# A nanobody against a Bacillales 3'-5' exonuclease

The starting design is a 119-residue nanobody that meets its target, a 3'-5' exonuclease from Bacillales, with all three CDR loops.

Target sequence: MKIFNGKVVCPRCDGNGLVYKSKITNLDLIIYICDECEACWKDEKIRLENFQDLTTFLESKGLTYKDAQIHDLGYEWKS

Starting design: QLQLVESGGGLVQPGGSLRLSCEASGFTVDSYIQYWYRQAPGKQRELVAFIGRLGRTKYADSVKGRFTISRDNAKNTVYLQMNSLRPEDTAIYYCVTKVYVDLEVDSYWGKGTPVTVSS

This is the structural model for those sequences.
């Protein structure tokens, strides 16, 4: 897992994306999202083998990205 | 068929403004990540800005505070508002959509719209 200036680098999108922590308030769930490609992780283990596409994850919960209530918790969650 | 058509480029004086438009067809602009790239003659293509499916935006440091990416879902169009233009902004501007599937990415590029910033 690569960290740049205290921020976690997304492993999928050629090193351009950064992973931010979010809360999906209507599911009461914490999720980690790449700000470029929108890969997501359900925990802090940000690895290529563990991601889902955000759309796919939300659909598995019966949501679209328009229905999800996402609260941004920022980029500096890994310490 | 994913297609992107840019417009709004032209000749403008330093300090001026332009708004670029990118009309999409074959998909809705909020279904994938939308980008603006630019390429000056003899230089590499560079990312200018992007807007994610959730509406999150990001900008290159060289344009931050001067350029704004936005989208209008009703018109299926992505915009780049460019203010306080400088000669260094002279380039061909490309609308780009990237579609990520697993570990693969497909990029769809418009033909580009030229912007010249000169007195």
């Amino acid at each position: 897992m690569k960290i740049f200036n205290g921020k976690v680098v997304c492993p999928r999108c050629d090193g351009n994306g950064l992973v931010y922590k979010s809360k999906i308030t209507n599911l009461d769930l914490i999720i980690y999202i790449c700000d470029e490609c929108e890969a997501c992780w359900k925990d802090e283990k940000i690895r290529l083998e563990n991601f889902q596409d955000l759309t796919t994850f939300l659909e598995s919960k019966g949501l679209t990205y328009k229905d999800a209530q996402i609260h941004d918790l920022g980029y500096e969650w890994k310490s | 068929q994913l297609q992107l058509v840019e417009s709004g480029g032209g000749l403008v004086q330093p300090g001026g403004s332009l708004r670029l438009s990118c009309e999409a067809s074959g998909f809705t602009v909020d279904s994938y990540i939308q980008y603006w790239y630019r390429q000056a003659p003899g230089k590499q293509r560079e990312l200018v800005a992007f807007i994610g499916r959730l509406g999150r935006t990001k900008y290159a440091d060289s344009v931050k505070g001067r350029f704004t990416i936005s989208r209008d879902n009703a018109k299926n169009t992505v915009y780049l508002q460019m203010n306080s233009l400088r000669p260094e902004d002279t380039a061909i501007y490309y609308c780009v959509t990237k579609v990520y599937v697993d570990l693969e990415v497909d990029s769809y590029w418009g033909k580009g719209t030229p912007v010249t910033v000169s007195s």

CDR1 and CDR2 sit against a largely acidic stretch, target D35, E36, C37 and E38, while CDR3 reaches target R12, C13, L48 and F51. Residues belong to the binder unless labelled as the target's, and numbering is sequential along each chain.

All structures and outcomes here come from computation, not measurement. Each candidate is compared with the baseline, the best design so far.

## CDR3 and the neighbouring CDR2 contacts

V101 has no steady target contact, and D102 makes a backbone hydrogen bond to target R12. With V101R and D102G, does binding drop?

Prediction: No, modelled binding climbs, and this candidate becomes the baseline. G102 keeps the backbone bond, while R101 finds no steady partner. The contacts do not explain the gain, though a more positive loop may suit this acidic surface.

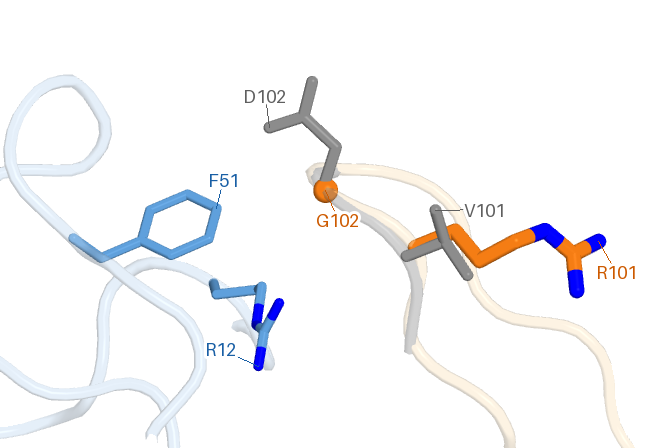
V101R and D102G near target R12 and F51, with old side chains gray, new ones orange and target residues blue. Here and below, any dashes link polar atoms that lie close in one sampled model; the text follows the consensus of the predictions, so the two can differ.

R53 forms a salt bridge with target E38 and hydrogen bonds to target T55 and Y65. Y100 rests against target R12 and C37. Should a candidate with R53L and Y100N take priority?

Prediction: No, predicted binding falls, so the baseline stands. L53 loses the salt bridge and both side-chain hydrogen bonds. N100 still touches target R12 and bonds to the backbone of target C37. Losing either the charge or the ring could be responsible.

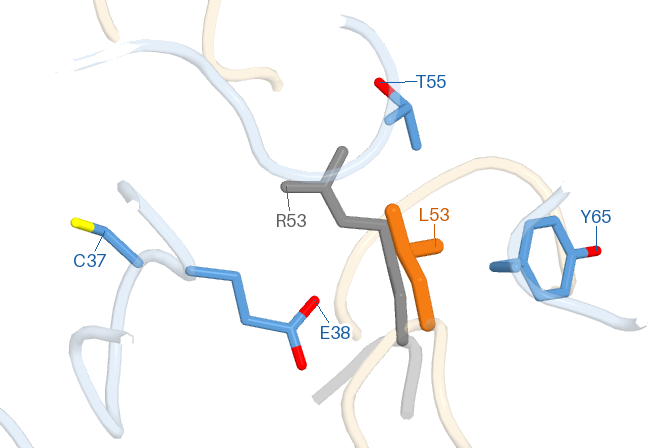
R53L beside target E38, T55 and Y65.

F50 lies against target D35 and E36, and Y100 against target R12 and C37. Does a candidate with F50Y and Y100K bind more tightly than the baseline?

Prediction: No, binding is expected to be far weaker. No reliable binding arrangement emerges, so the cause is uncertain, though lysine may be a poor substitute for a broad aromatic face.

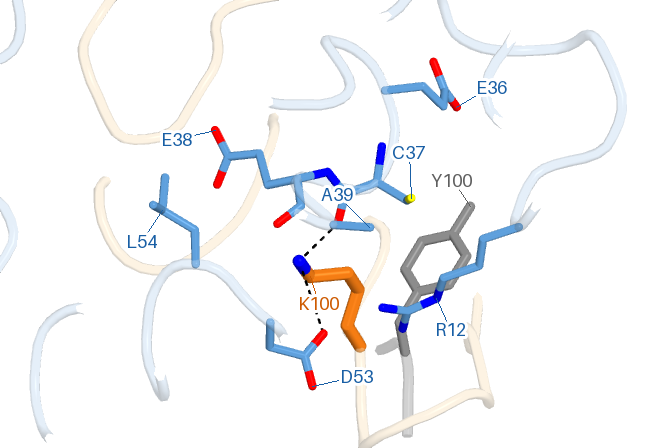
Y100K near target R12, C37 and D53.

## Around the acidic stretch

I33 touches target C37, and K58 forms a salt bridge with target D35. Would I33H with K58R strengthen the grip?

Prediction: No, the modelled grip weakens. H33 bonds to the backbone of target E36, while R58 keeps the bridge and reaches target N16 and L18. However, binder L54 loses its backbone bond to target E38 and its contact with target L54. The bulkier residues may unseat CDR2.

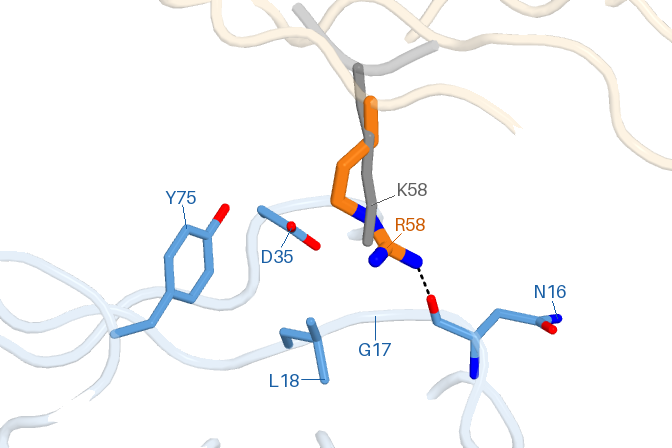
K58R beside target N16, L18 and D35.

R56 lies against target Y20 and D35, pairs with target D72 and hydrogen bonds to target Y75. I33 contacts target C37. Does combining I33L and R56D improve binding?

Prediction: No, computed binding is much worse, and the binder cannot be placed with confidence. Aspartate would face target D35 and D72, making repulsion a plausible cause, although I33L may contribute.

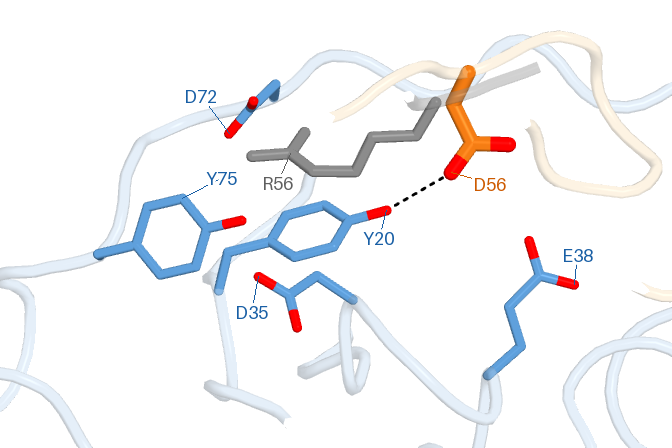
R56D among target Y20, D35, D72 and Y75.

Binder L54 nestles among target L54, Y65 and I70, while I33 meets target C37. Do I33K and L54Y do anything to binding?

Prediction: Yes, they sharply weaken predicted binding, leaving no dependable structure to inspect. A charge at one nonpolar contact and a large ring at another could each disturb the fit.

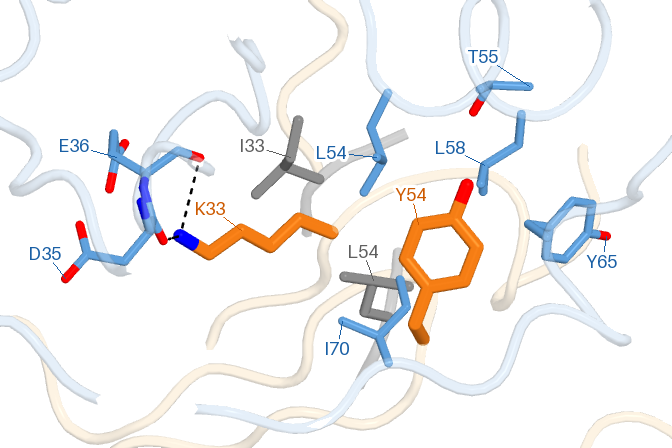
I33K and L54Y with target E36, L54, Y65 and I70.

F50 covers target D35 and E36, and G52 only grazes target E38. Consider F50R with G52N: does binding drop?

Prediction: No, it is predicted to climb, and both swaps enter the baseline. R50 forms salt bridges with target D35 and E36. N52 hydrogen bonds to target E38 and the backbone of target D35. Together these polar contacts seem to outweigh the losses, which include R53's salt bridge.

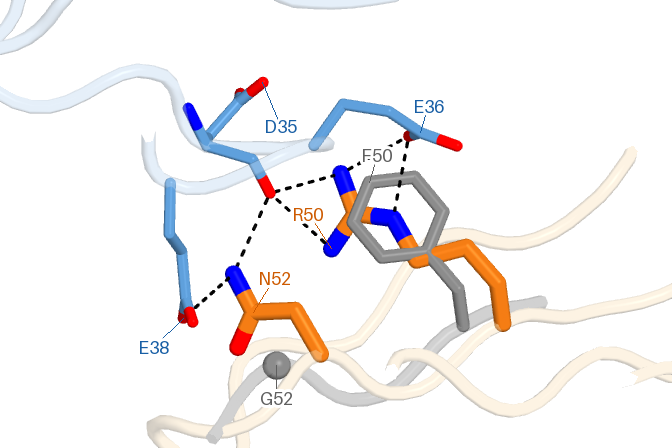
F50R and G52N facing target D35, E36 and E38.

K58 now bonds to the backbone of target N16, and Y100 spans target R12, C13 and C37. Is K58R with Y100F worth prioritizing?

Prediction: No, expected binding falls. R58 keeps its bond and adds a salt bridge to target E36, but F100 no longer touches target R12. The tyrosine hydroxyl may matter, or arginine may fit less well.

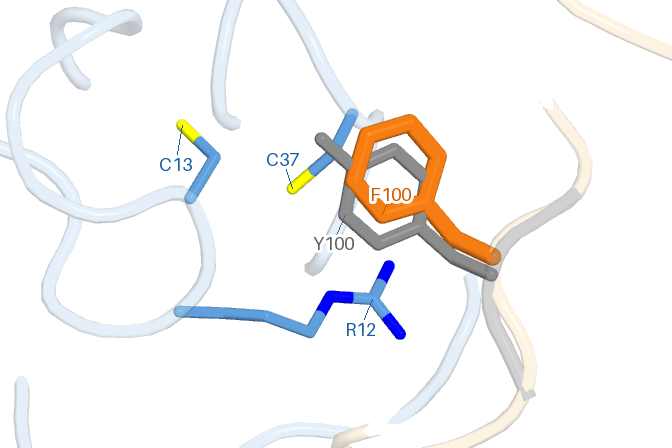
Y100F against target R12, C13 and C37.

R56 engages target Y20, D72 and Y75, while Y100 covers target R12, C13 and C37. Do R56N and Y100T give tighter binding than the baseline?

Prediction: No, modelled binding is far weaker, with no trustworthy placement of the binder. Both replacements are shorter and probably cannot reach the old partners.

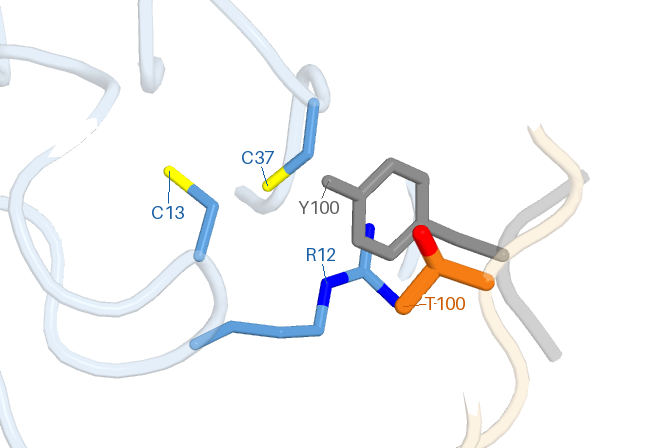
Y100T overlaid on the baseline's pose, near target R12, C13 and C37.

## The hydrophobic patch under CDR2

Binder L54 contacts target E38, L54, Y65 and I70, with a backbone bond to the glutamate. I33 touches target C37. Would I33M and L54I firm up the grip?

Prediction: No, the computed grip loosens greatly. M33 shifts to target E36, I54 touches only target Y20 and Y65, and N52 loses target E38. Isoleucine branches closer to the backbone than leucine, which may reposition the loop.

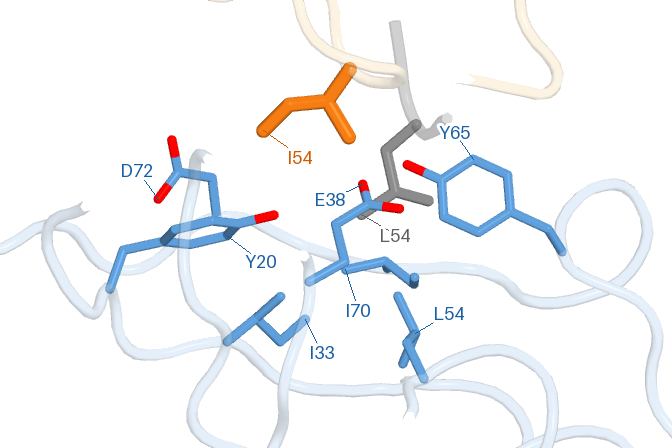
L54I among target Y20, E38, L54, Y65 and I70.

N52 hydrogen bonds to target D35 and E38, and L54 occupies the hydrophobic patch beside them. Does N52Q with L54Y improve binding?

Prediction: No, predicted binding is far worse. Q52 keeps the bond to target E38 but loses the one to the backbone of target D35. Y54 stays on the patch and bonds to target Y20, giving up its backbone bond to target E38. Larger side chains may spoil close backbone contacts here.

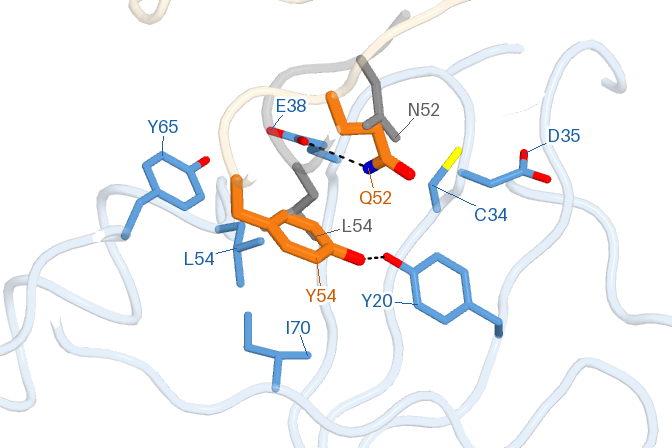
N52Q and L54Y near target Y20, D35, E38 and Y65.

I33 rests on target C37, and binder L54 on target E38, L54, Y65 and I70. Does exchanging these isomers, through I33L and L54I, affect binding at all?

Prediction: Yes, it greatly weakens modelled binding. L33 keeps target C37 and adds target E36, but I54 again moves to target Y20 and Y65, and N52 again loses target E38. The repetition suggests that shape matters at position 54, though neither candidate isolates L54I.

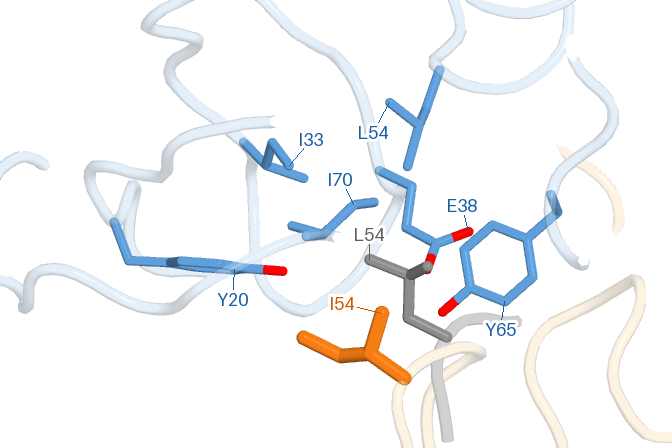
L54I with target Y20, E38, Y65 and I70.

## The centre of the interface and its edges

R50 forms salt bridges with target D35 and E36, while E104 has no lasting target contact. With R50F and E104T, does binding drop?

Prediction: No, computed binding climbs, and this candidate becomes the baseline. F50 lies against both acids, and K58 regains its bridge to target D35. T104 has no steady partner, but removing a negative charge may help. The result also hints that the earlier gain did not depend on R50.

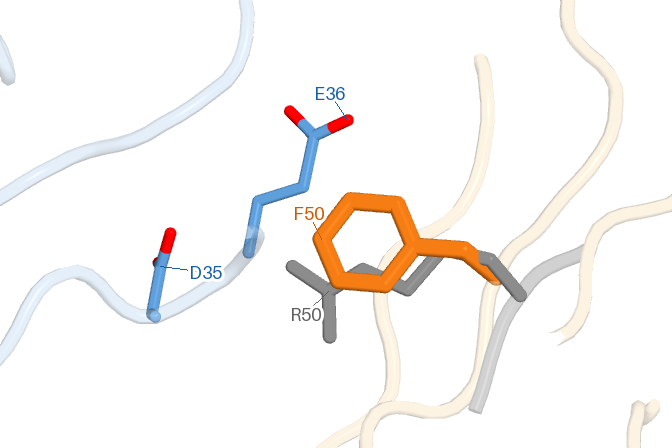
R50F beside target D35 and E36.

R56 contacts target Y20, D35, D72 and Y75, and G102 makes backbone bonds to target R12 and D53. Should R56W with G102Y be a priority?

Prediction: No, expected binding falls steeply, and no convincing complex forms. Tryptophan cannot replace the salt bridge to target D72, and tyrosine may restrict a loop shape that glycine allows.

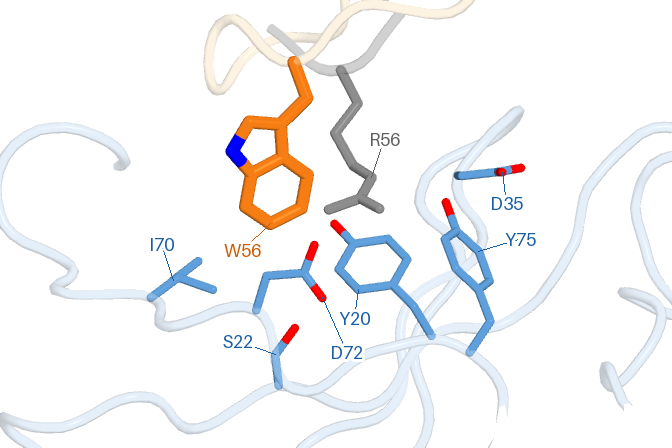
R56W near target Y20, D35, D72 and Y75.

Q34 makes no consistent target contact, while K58 bonds to target N16 and pairs with target D35. Does Q34M with K58R bind more tightly than the baseline?

Prediction: No, predicted binding is weaker. R58 keeps both interactions and adds target L18, and M34 gains no steady partner. These contacts leave the decline unexplained.

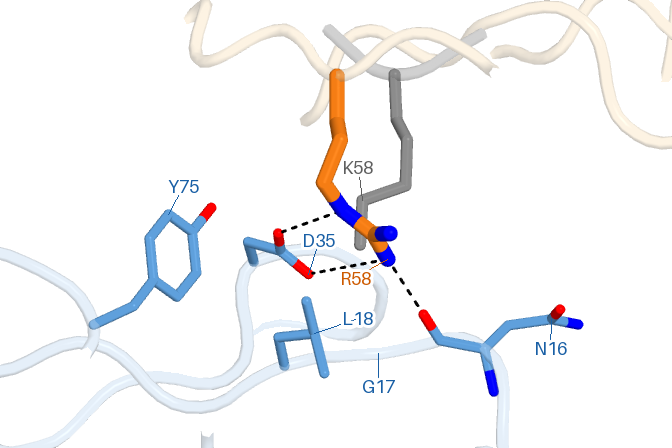
K58R near target N16, L18 and D35.

Y35 touches and hydrogen bonds to target E36, and R101 just brushes target D53. Would Y35K and R101K strengthen the grip?

Prediction: No, modelled binding stays roughly where it was, and the baseline is kept. K35 forms a salt bridge with target E36, perhaps compensating for the tyrosine's hydrogen bond. K101 only skims target R12 and D53.

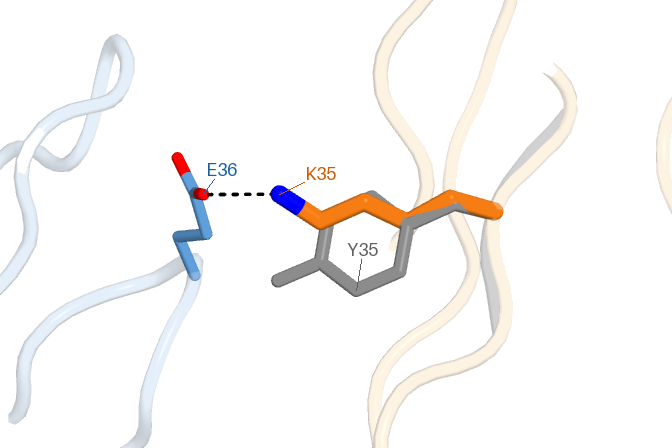
Y35K facing target E36.

I33 sits on target C37, and N52 bonds to target D35 and E38. Does I33H with N52R improve binding?

Prediction: No, computed binding is much worse, and the binder's position is unresolved. Arginine may be too long for the space asparagine fills, despite the nearby acids. I33H may share the blame.

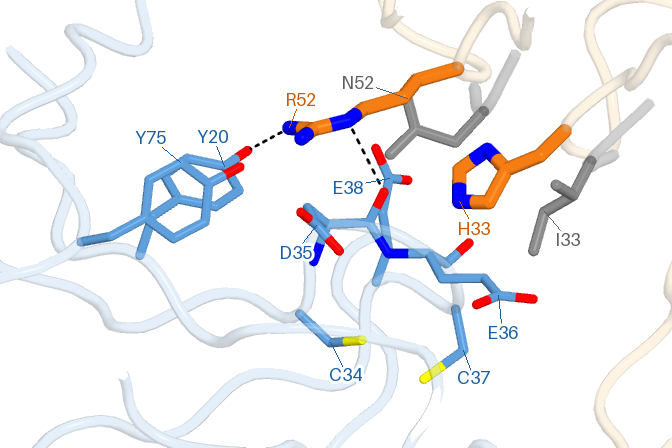
I33H and N52R along target D35, E36, C37 and E38.

F50 rests against target D35 and E36, next to N52's bonds with target D35 and E38. Do F50H and N52R change binding?

Prediction: Yes, they are expected to weaken it severely, again without a reliable structure. The shared N52R swap points to crowding at position 52, although it is never tested alone.

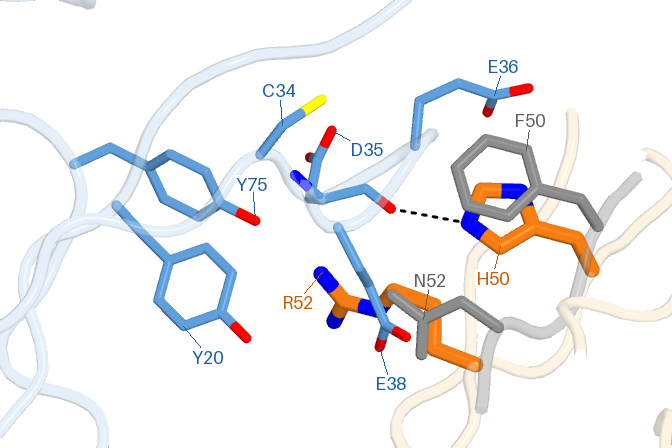
F50H and N52R near target D35, E36 and E38.

## The whole interface

The best design carries G52N, V101R, D102G and E104T, with phenylalanine back at position 50. It is predicted to bind far better than the start, through a confidently modelled interface.

Final design: QLQLVESGGGLVQPGGSLRLSCEASGFTVDSYIQYWYRQAPGKQRELVAFINRLGRTKYADSVKGRFTISRDNAKNTVYLQMNSLRPEDTAIYYCVTKVYRGLTVDSYWGKGTPVTVSS

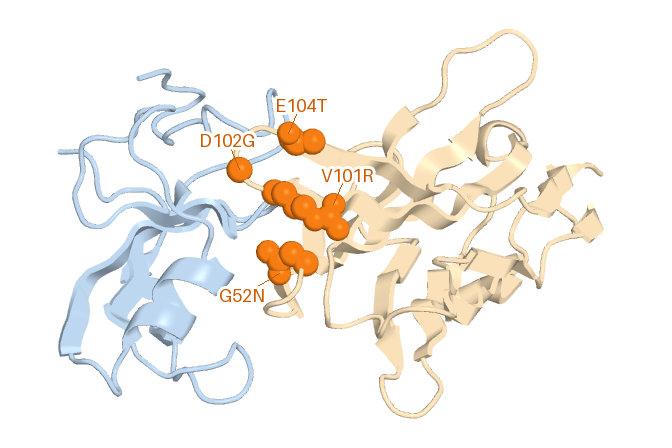
The final complex, with the target pale blue, the binder pale orange and side chains that differ from the start as orange spheres.

The predictions favor a binder whose CDR2 carries most of the interface. Around the target's acidic stretch, that means phenylalanine at 50, a compact hydrogen-bonding asparagine at 52, arginine at 53 and lysine at 58. Leucine at 54 suits the hydrophobic patch, and arginine at 56 reaches target D72 and Y75.

In the other loops, they favor isoleucine at 33 and tyrosine at 100 against target C37, a partner for target E36 at 35 (tyrosine or apparently lysine), and a less acidic CDR3 with glycine at 102. L103, never varied, supplies nonpolar contact with target L48 and F51.

Because the swaps come in pairs, each single-position preference is an inference. Even so, the predictions argue against enlarging 52, reshaping 33 or 54, replacing R56 or Y100, and using arginine at 58. Extra positive charge or extra contacts appear to be no substitute for a side chain that fits.